# Designing a nanobody against a bacterial DUF4325 domain

The target is a bacterial DUF4325 domain-containing protein.

Target sequence: MHIRFSTLGKHLSTRRDGAVMREKIARGIEEKQWIELDFDGVEVISNSFADECFAKLMFDYDLPTVKSSTTFKNASPFIKAVIANSFKERLHTMHMA

Starting nanobody, numbered sequentially rather than by an antibody scheme: QVQLVESGGGLVQAGGSLRLSCAASGFTLGDTTEHWYRQAPGKEREWVAAIFSSWDSTHYADSVKGRFTISRDNAKNTVYLQMNSLKPEDTAVYYCNVARPSSSGRLEDYWGQGTQVTVSA

A model of the two together, with the target as the first chain:
Amino acid sequence: MHIRFSTLGKHLSTRRDGAVMREKIARGIEEKQWIELDFDGVEVISNSFADECFAKLMFDYDLPTVKSSTTFKNASPFIKAVIANSFKERLHTMHMA
Amino acid sequence: QVQLVESGGGLVQAGGSLRLSCAASGFTLGDTTEHWYRQAPGKEREWVAAIFSSWDSTHYADSVKGRFTISRDNAKNTVYLQMNSLKPEDTAVYYCNVARPSSSGRLEDYWGQGTQVTVSA
Repeated sequence: MHIRFSTLGKHLSTRRDGAVMREKIARGIEEKQWIELDFDGVEVISNSFADECFAKLMFDYDLPTVKSSTTFKNASPFIKAVIANSFKERLHTMHMA
Repeated sequence: QVQLVESGGGLVQAGGSLRLSCAASGFTLGDTTEHWYRQAPGKEREWVAAIFSSWDSTHYADSVKGRFTISRDNAKNTVYLQMNSLKPEDTAVYYCNVARPSSSGRLEDYWGQGTQVTVSA
């Protein structure tokens, strides 16, 4: 499974688009697909998109499961950092209730 | 053909150290994910550690955190598990696992044959 985030444009910014892409990732995990997360042509990812698309996967999957099913393609250190921080922030919130 | 061969197991006294190796052949350790599992006699196989290279991250089971370190040497196409401060409860057969895509894009798990680690009191 190859997910091209640039189909949403250069800026990944809305929760609506994040939720649509999260559902694709979740389907790939359920089907035991290797999921290539391709950010070629993407310049910016917002905290809201990262939380909605990636961090909310933890409602159904543990973080090692998400990481074992997915690989980054063409992701800048900035994009990876925003995504990683979204998991950290959501884990902190989940533990603080 | 894909092969994983573990080595480096043995008998060691509690508090000692061992380094396990998992040599991969038939594919390159690249965008794959690599895991160590262990199975003690009469118990189910349990997860120990993982390295997720594209995520720049490693993860450990709570029982080994701070004592074990997973690493990868791309030049040798090999994954390591450095085990320090070993305890008798670490006694198990240790297995290397790699998840990689098949031609259909489904994930396939490949397992090594295992290497025995025995920690005496």

However plausible, the structures and binding effects described here are computed, not measured.

## 1. L107→Y

Problem: Binder L107, in CDR3, packs against target W34 and makes a backbone hydrogen bond with target K32. What does L107→Y do?

Solution: Predicted affinity decreases sharply. No reliable binding pose emerges, perhaps because the ring crowds that backbone pairing.

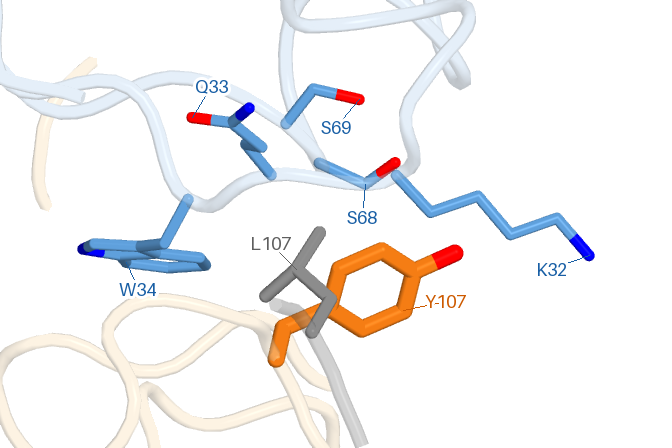
L107→Y near target K32, Q33 and W34, with old side chain gray, new orange and target residues blue. Only one of the repeated predictions is pictured each time, with dashes for its possible hydrogen bonds; the text follows the consensus of the predictions, so the two can differ.

## 2. S104→Y + L107→W

Problem: In CDR3, binder S104 grazes target Q33, while L107 meets target K32 and W34. How does S104→Y + L107→W fare?

Solution: The pair is computed to be highly unfavorable, and the placement becomes uncertain. Added bulk is a plausible cause, though neither mutation is isolated.

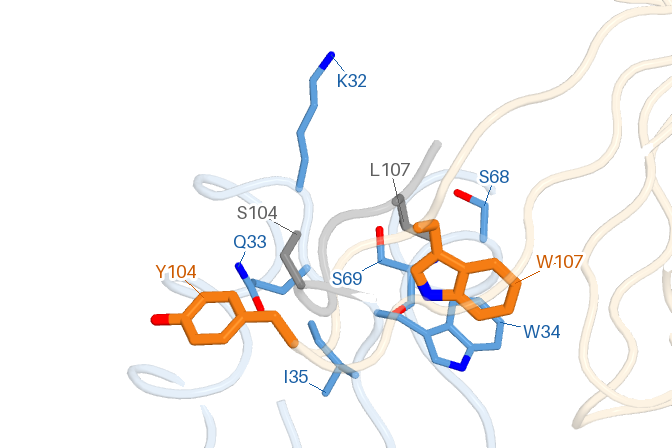
S104→Y + L107→W, overlaid on the earlier pose, near target K32, Q33 and W34.

## 3. T33→N

Problem: Binder T33, in CDR1, rests against target W34 and S68. What follows from T33→N?

Solution: The modelled interaction gets much weaker, with no dependable pose. Losing threonine's methyl group may cost packing in these surroundings.

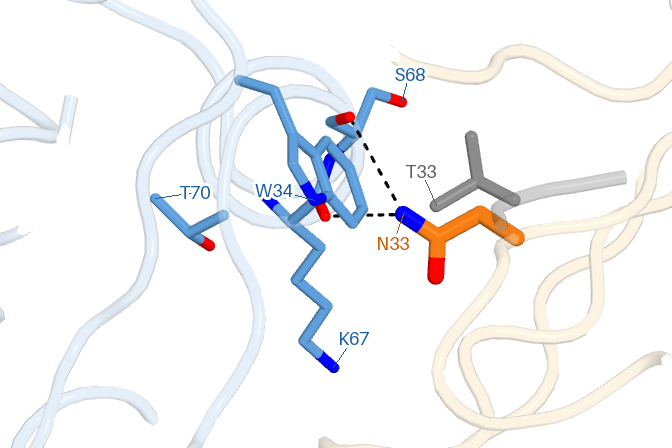
T33→N beside target W34, K67 and S68.

## 4. F52→M

Problem: Binder F52, in CDR2, lies against target P64, K67 and S68. What happens with F52→M?

Solution: Predicted affinity decreases steeply, and the docking is unresolved. Flexible methionine probably cannot replace a flat ring against this helix.

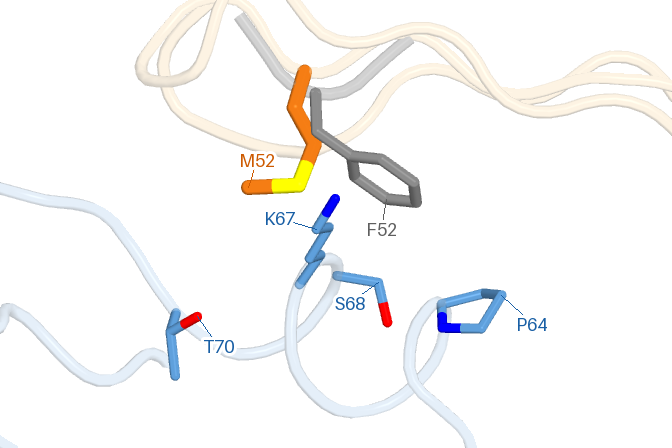
F52→M, overlaid on the earlier pose, near target P64, K67 and S68.

## 5. P101→Y

Problem: Binder P101, in CDR3, touches target W34. How does P101→Y affect the complex?

Solution: It is computed to be very unfavorable. There is no trustworthy pose to inspect, but a broad, rigid ring may fit poorly beside the tryptophan.

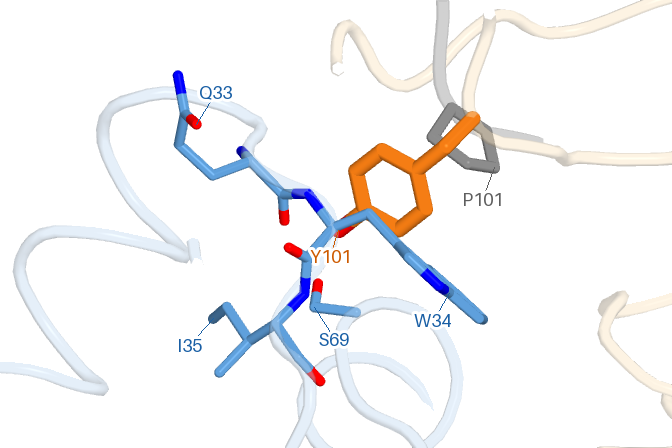
P101→Y, overlaid on the earlier pose, near target Q33 and W34.

## 6. W55→Q

Problem: Binder W55, in CDR2, packs against target K67, F72, I83 and F87 and hydrogen-bonds to T70. What does W55→Q bring?

Solution: The modelled interaction gets far weaker and has no settled geometry. Glutamine can hydrogen-bond but likely leaves this largely hydrophobic patch uncovered.

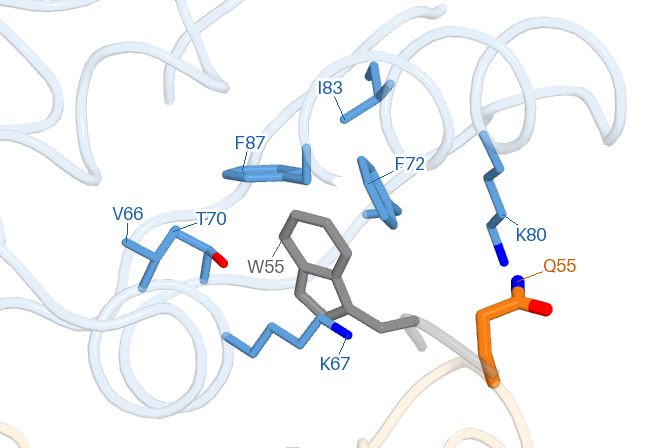
W55→Q, overlaid on the earlier pose, near target F72, I83 and F87.

## 7. A99→V

Problem: Binder A99, in CDR3, has no persistent contact with the target. What is the effect of A99→V?

Solution: Predicted affinity increases, making this the best design so far. Valine has no persistent contact either, so contacts do not explain the gain; it may steady the loop.

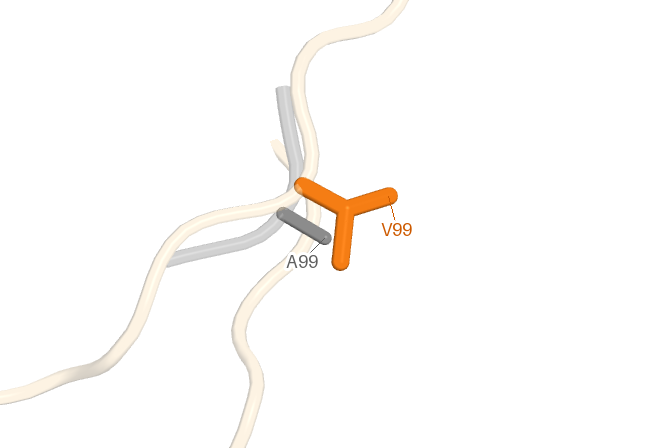
A99→V, with no target residue near enough to draw.

## 8. W55→T

Problem: With V99 in place, binder W55 is still the residue facing target F72, I83 and F87. How does W55→T compare?

Solution: The mutation is computed to be strongly unfavorable, leaving the pose in doubt. Like glutamine, threonine seems to offer too little nonpolar surface.

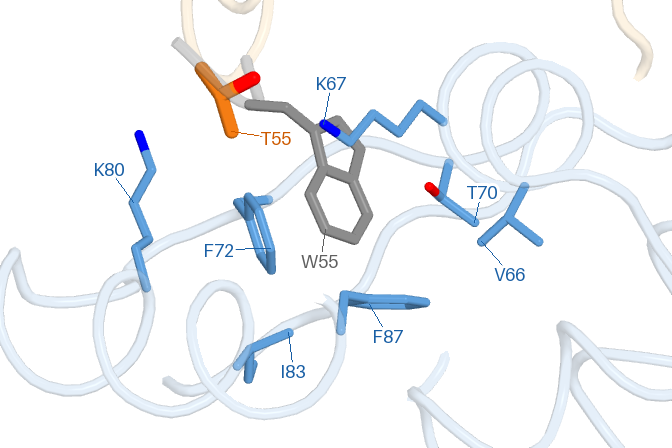
W55→T, overlaid on the earlier pose, near target F72, I83 and F87.

## 9. L107→Y

Problem: In the V99 design, binder L107 packs against target K32, Q33, W34 and S69. What does L107→Y do here?

Solution: Again, predicted affinity decreases greatly. Tyrosine keeps the backbone bond to target K32 and most packing but loses S69, suggesting an awkward fit, though that hardly explains so large a drop.

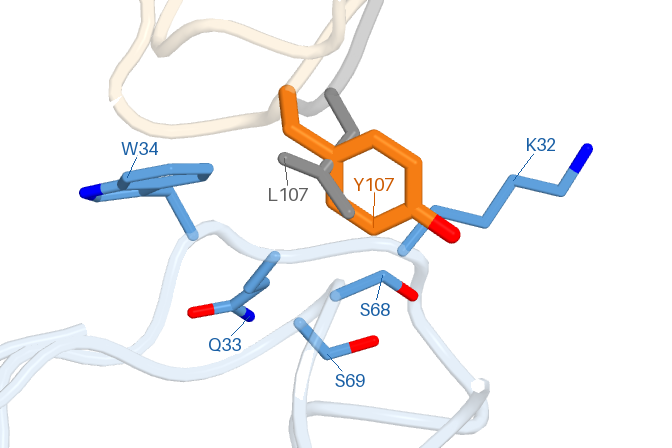
L107→Y beside target K32, W34 and S69.

## 10. D31→I + H59→I

Problem: Binder D31 (CDR1) touches target W34 and forms a salt bridge with K73. Binder H59 (CDR2) touches target L63 and hydrogen-bonds to K67. What comes of D31→I + H59→I?

Solution: The modelled interaction is essentially unchanged, and the variant is not kept. I31 only brushes target W34, and I59 packs against target L63 and K67. Binder H35 gains a hydrogen bond to target S68, and binder W47 reaches target P64, possibly offsetting the lost polar contacts.

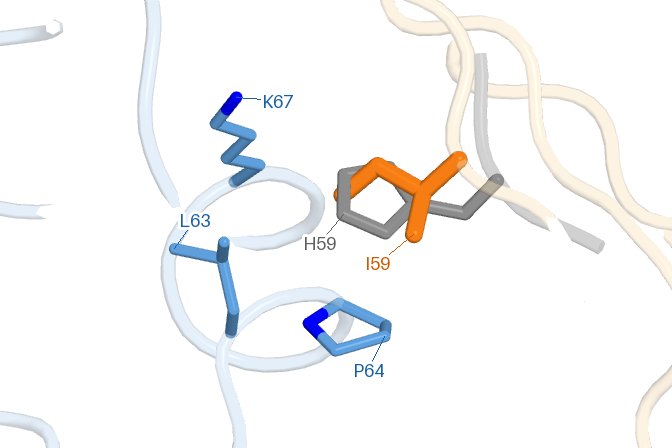
H59→I beside target L63, P64 and K67.

## 11. F52→L

Problem: Binder F52 covers target P64, K67 and S68. What results from F52→L?

Solution: Predicted affinity decreases heavily, and no convincing pose is found. Taken with methionine, this suggests that hydrophobicity without the ring's shape is insufficient.

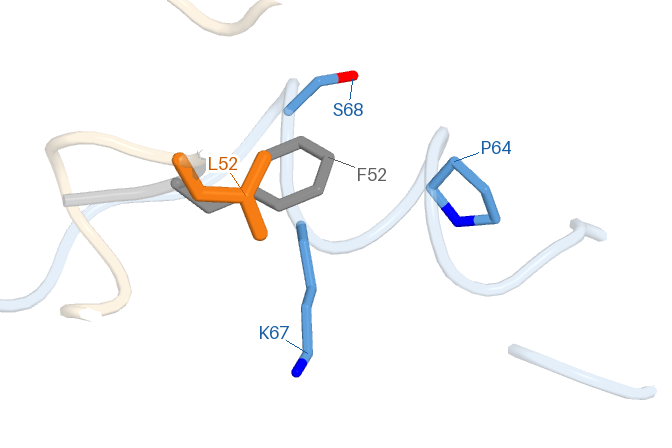
F52→L beside target P64, K67 and S68.

## 12. D56→E + L107→F

Problem: Binder D56, in CDR2, forms a salt bridge with target K80, and L107 sits against the target's K32–W34 loop. How does D56→E + L107→F fare?

Solution: The modelled interaction gets much weaker, with an ill-defined pose. Another ring at 107 is suspect, but the longer acid could also be responsible.

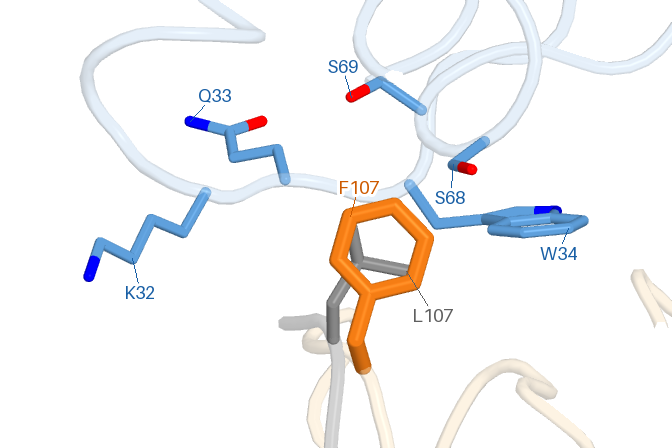
L107→F beside target K32, W34 and S69.

## 13. P101→K

Problem: Binder P101 contacts only target W34. What happens with P101→K?

Solution: This is computed to be favorable and joins V99 in the best design so far. Lysine still packs against W34 and adds a salt bridge with target E36, the likely source of the gain. Elsewhere, binder D31 gains packing on target T71 and binder W55 bonds to target T70's backbone, while binder S54 loses its hydrogen bond to T71.

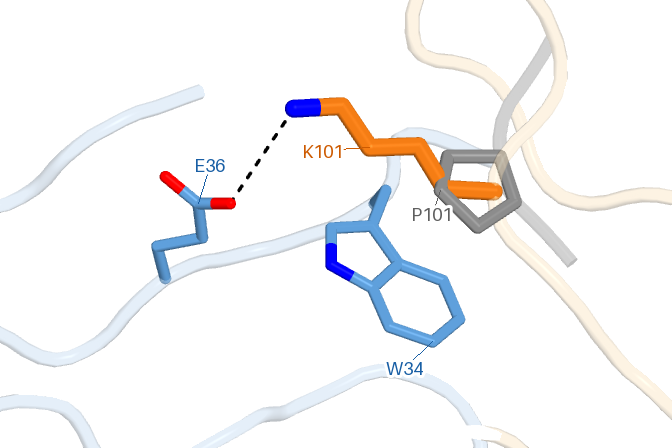
P101→K beside target W34 and E36.

## 14. T33→N + L107→A

Problem: Binder T33 now touches only target S68, while L107 packs against target K32, Q33, W34 and S69. What does T33→N + L107→A do?

Solution: Predicted affinity increases, and both mutations are carried forward. N33 hydrogen-bonds to the backbone of target K67, S68 and T70. A107 keeps the backbone bond to target K32 and packing on W34 and S69. Binder H35 and S54 gain hydrogen bonds to target S68 and T71, respectively, while binder W55 loses target I83.

Neither mutation can take sole credit. Since T33→N was unfavorable in the starting design, its effect apparently depends on the other changes.

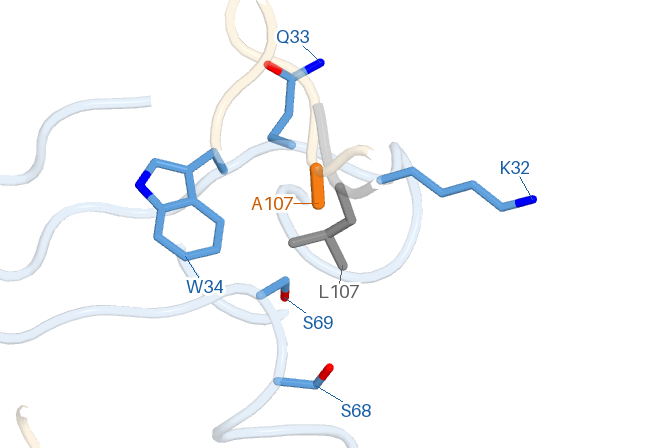
L107→A beside target K32, W34 and S69.

## 15. D31→F + F52→V

Problem: Binder D31 pairs with target K73, and F52 lies on target P64, K67 and S68. What follows from D31→F + F52→V?

Solution: The combination is computed to be severely unfavorable, and no pose is credible. Removing the ring at 52 fits the earlier losses, although D31→F may contribute.

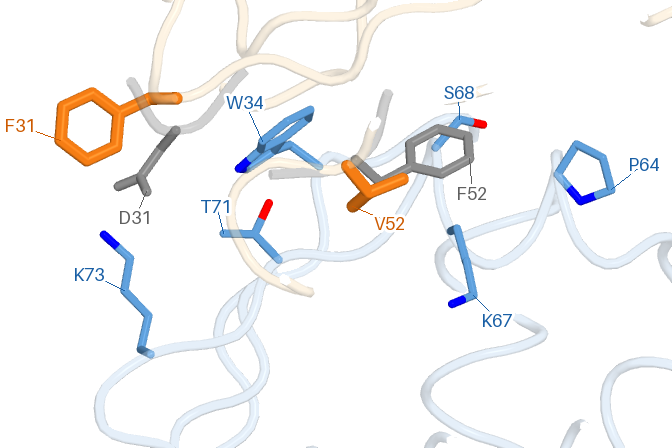
D31→F + F52→V near target P64, K67, S68 and K73.

## 16. N33→R + D56→G

Problem: Binder N33 bonds to the backbone of target K67, S68 and T70, and binder D56 pairs with target K80. How does N33→R + D56→G compare?

Solution: The modelled interaction gets far weaker. Arginine makes many contacts, including hydrogen bonds to target T71 and the backbone of S68 and S69, but glycine gives up the salt bridge. Binder H35 and S54 also lose their bonds to target S68 and T71. A disturbed polar network, the missing charge or both could be responsible.

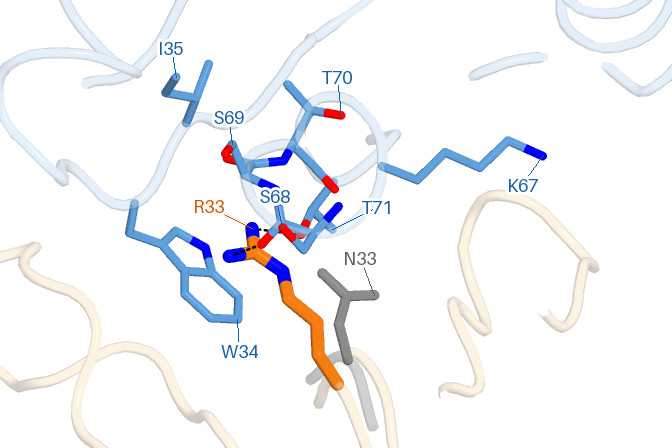
N33→R among target W34, S68, S69, T70 and T71.

## 17. S54→A

Problem: Binder S54, in CDR2, touches and hydrogen-bonds to target T71 and F72, while its backbone bonds to target K80. What is the effect of S54→A?

Solution: Predicted affinity decreases. Alanine keeps the T71 packing and the K80 bond but loses the other contacts, so the hydroxyl probably helps secure this strand.

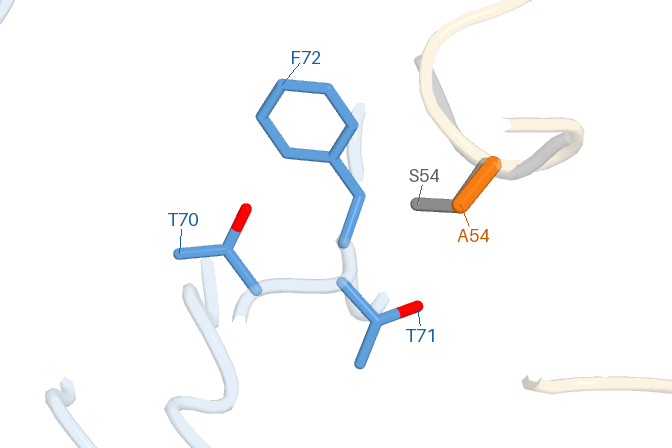
S54→A beside target T70, T71 and F72.

## 18. V99→A

Problem: Binder V99 now packs against target W34. What happens on reversing it with V99→A?

Solution: The reversal is computed to be highly unfavorable. Alanine only skims W34, and binder N33 loses its packing on target S68 and its bonds to the K67 and T70 backbone. Despite some gains by binder W55 and K101, this suggests that valine helps hold N33 in position.

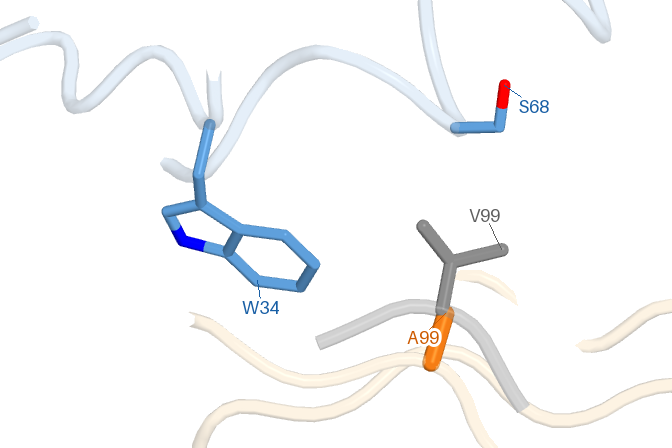
V99→A beside target W34 and S68.

## 19. A107→D

Problem: Binder A107 touches target W34 and S69 and pairs its backbone with target K32. What does A107→D bring?

Solution: Predicted affinity decreases drastically, and the pose becomes unreliable. Burying a charge against tryptophan is probably costly.

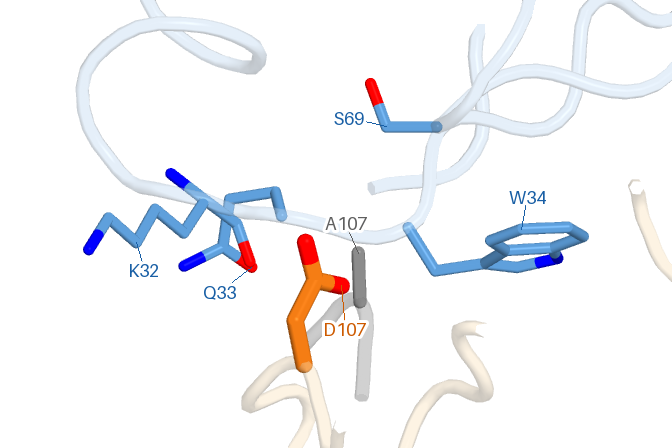
A107→D, overlaid on the earlier pose, near target K32, W34 and S69.

## What this target wants from a binder

The best design overall carries T33→N + A99→V + P101→K + L107→A. Its interface is confidently modelled, and its predicted affinity is far above that of the starting nanobody.

Final sequence: QVQLVESGGGLVQAGGSLRLSCAASGFTLGDTNEHWYRQAPGKEREWVAAIFSSWDSTHYADSVKGRFTISRDNAKNTVYLQMNSLKPEDTAVYYCNVVRKSSSGRAEDYWGQGTQVTVSA

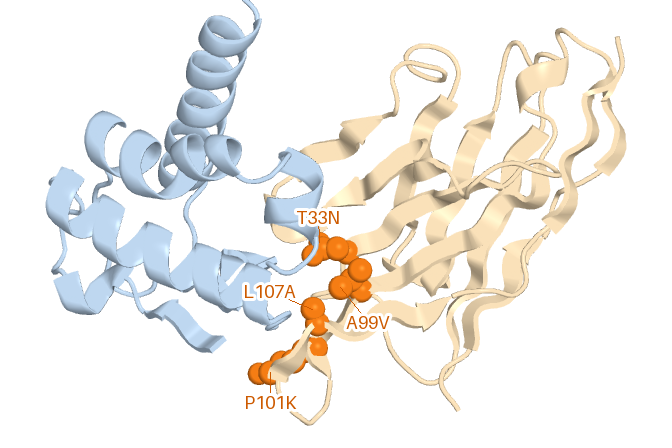
The final complex, with target pale blue, binder pale orange and mutated side chains as orange spheres.

The predictions favor two aromatic anchors in CDR2: F52 against the target helix at P64–S68, and W55 against target L37, K67, F72 and F87. Beside them, binder S54 supplies a hydroxyl to target T71 and F72. Binder D56 pairs with target K80, although its contribution is never isolated. The polar contacts of binder D31 and H59 appear more replaceable.

Around target W34, the predictions favor valine at binder position 99, lysine at 101 to reach target E36, and a nonpolar, nonaromatic residue at 107, where the binder's backbone pairs with target K32. In that company, asparagine at binder position 33 can bond to the target backbone at K67, S68 and T70.

They disfavor replacing either aromatic anchor with a smaller side chain, removing the hydroxyl at 54, shrinking 99, putting tyrosine at 101, and placing a ring or an acid at 107.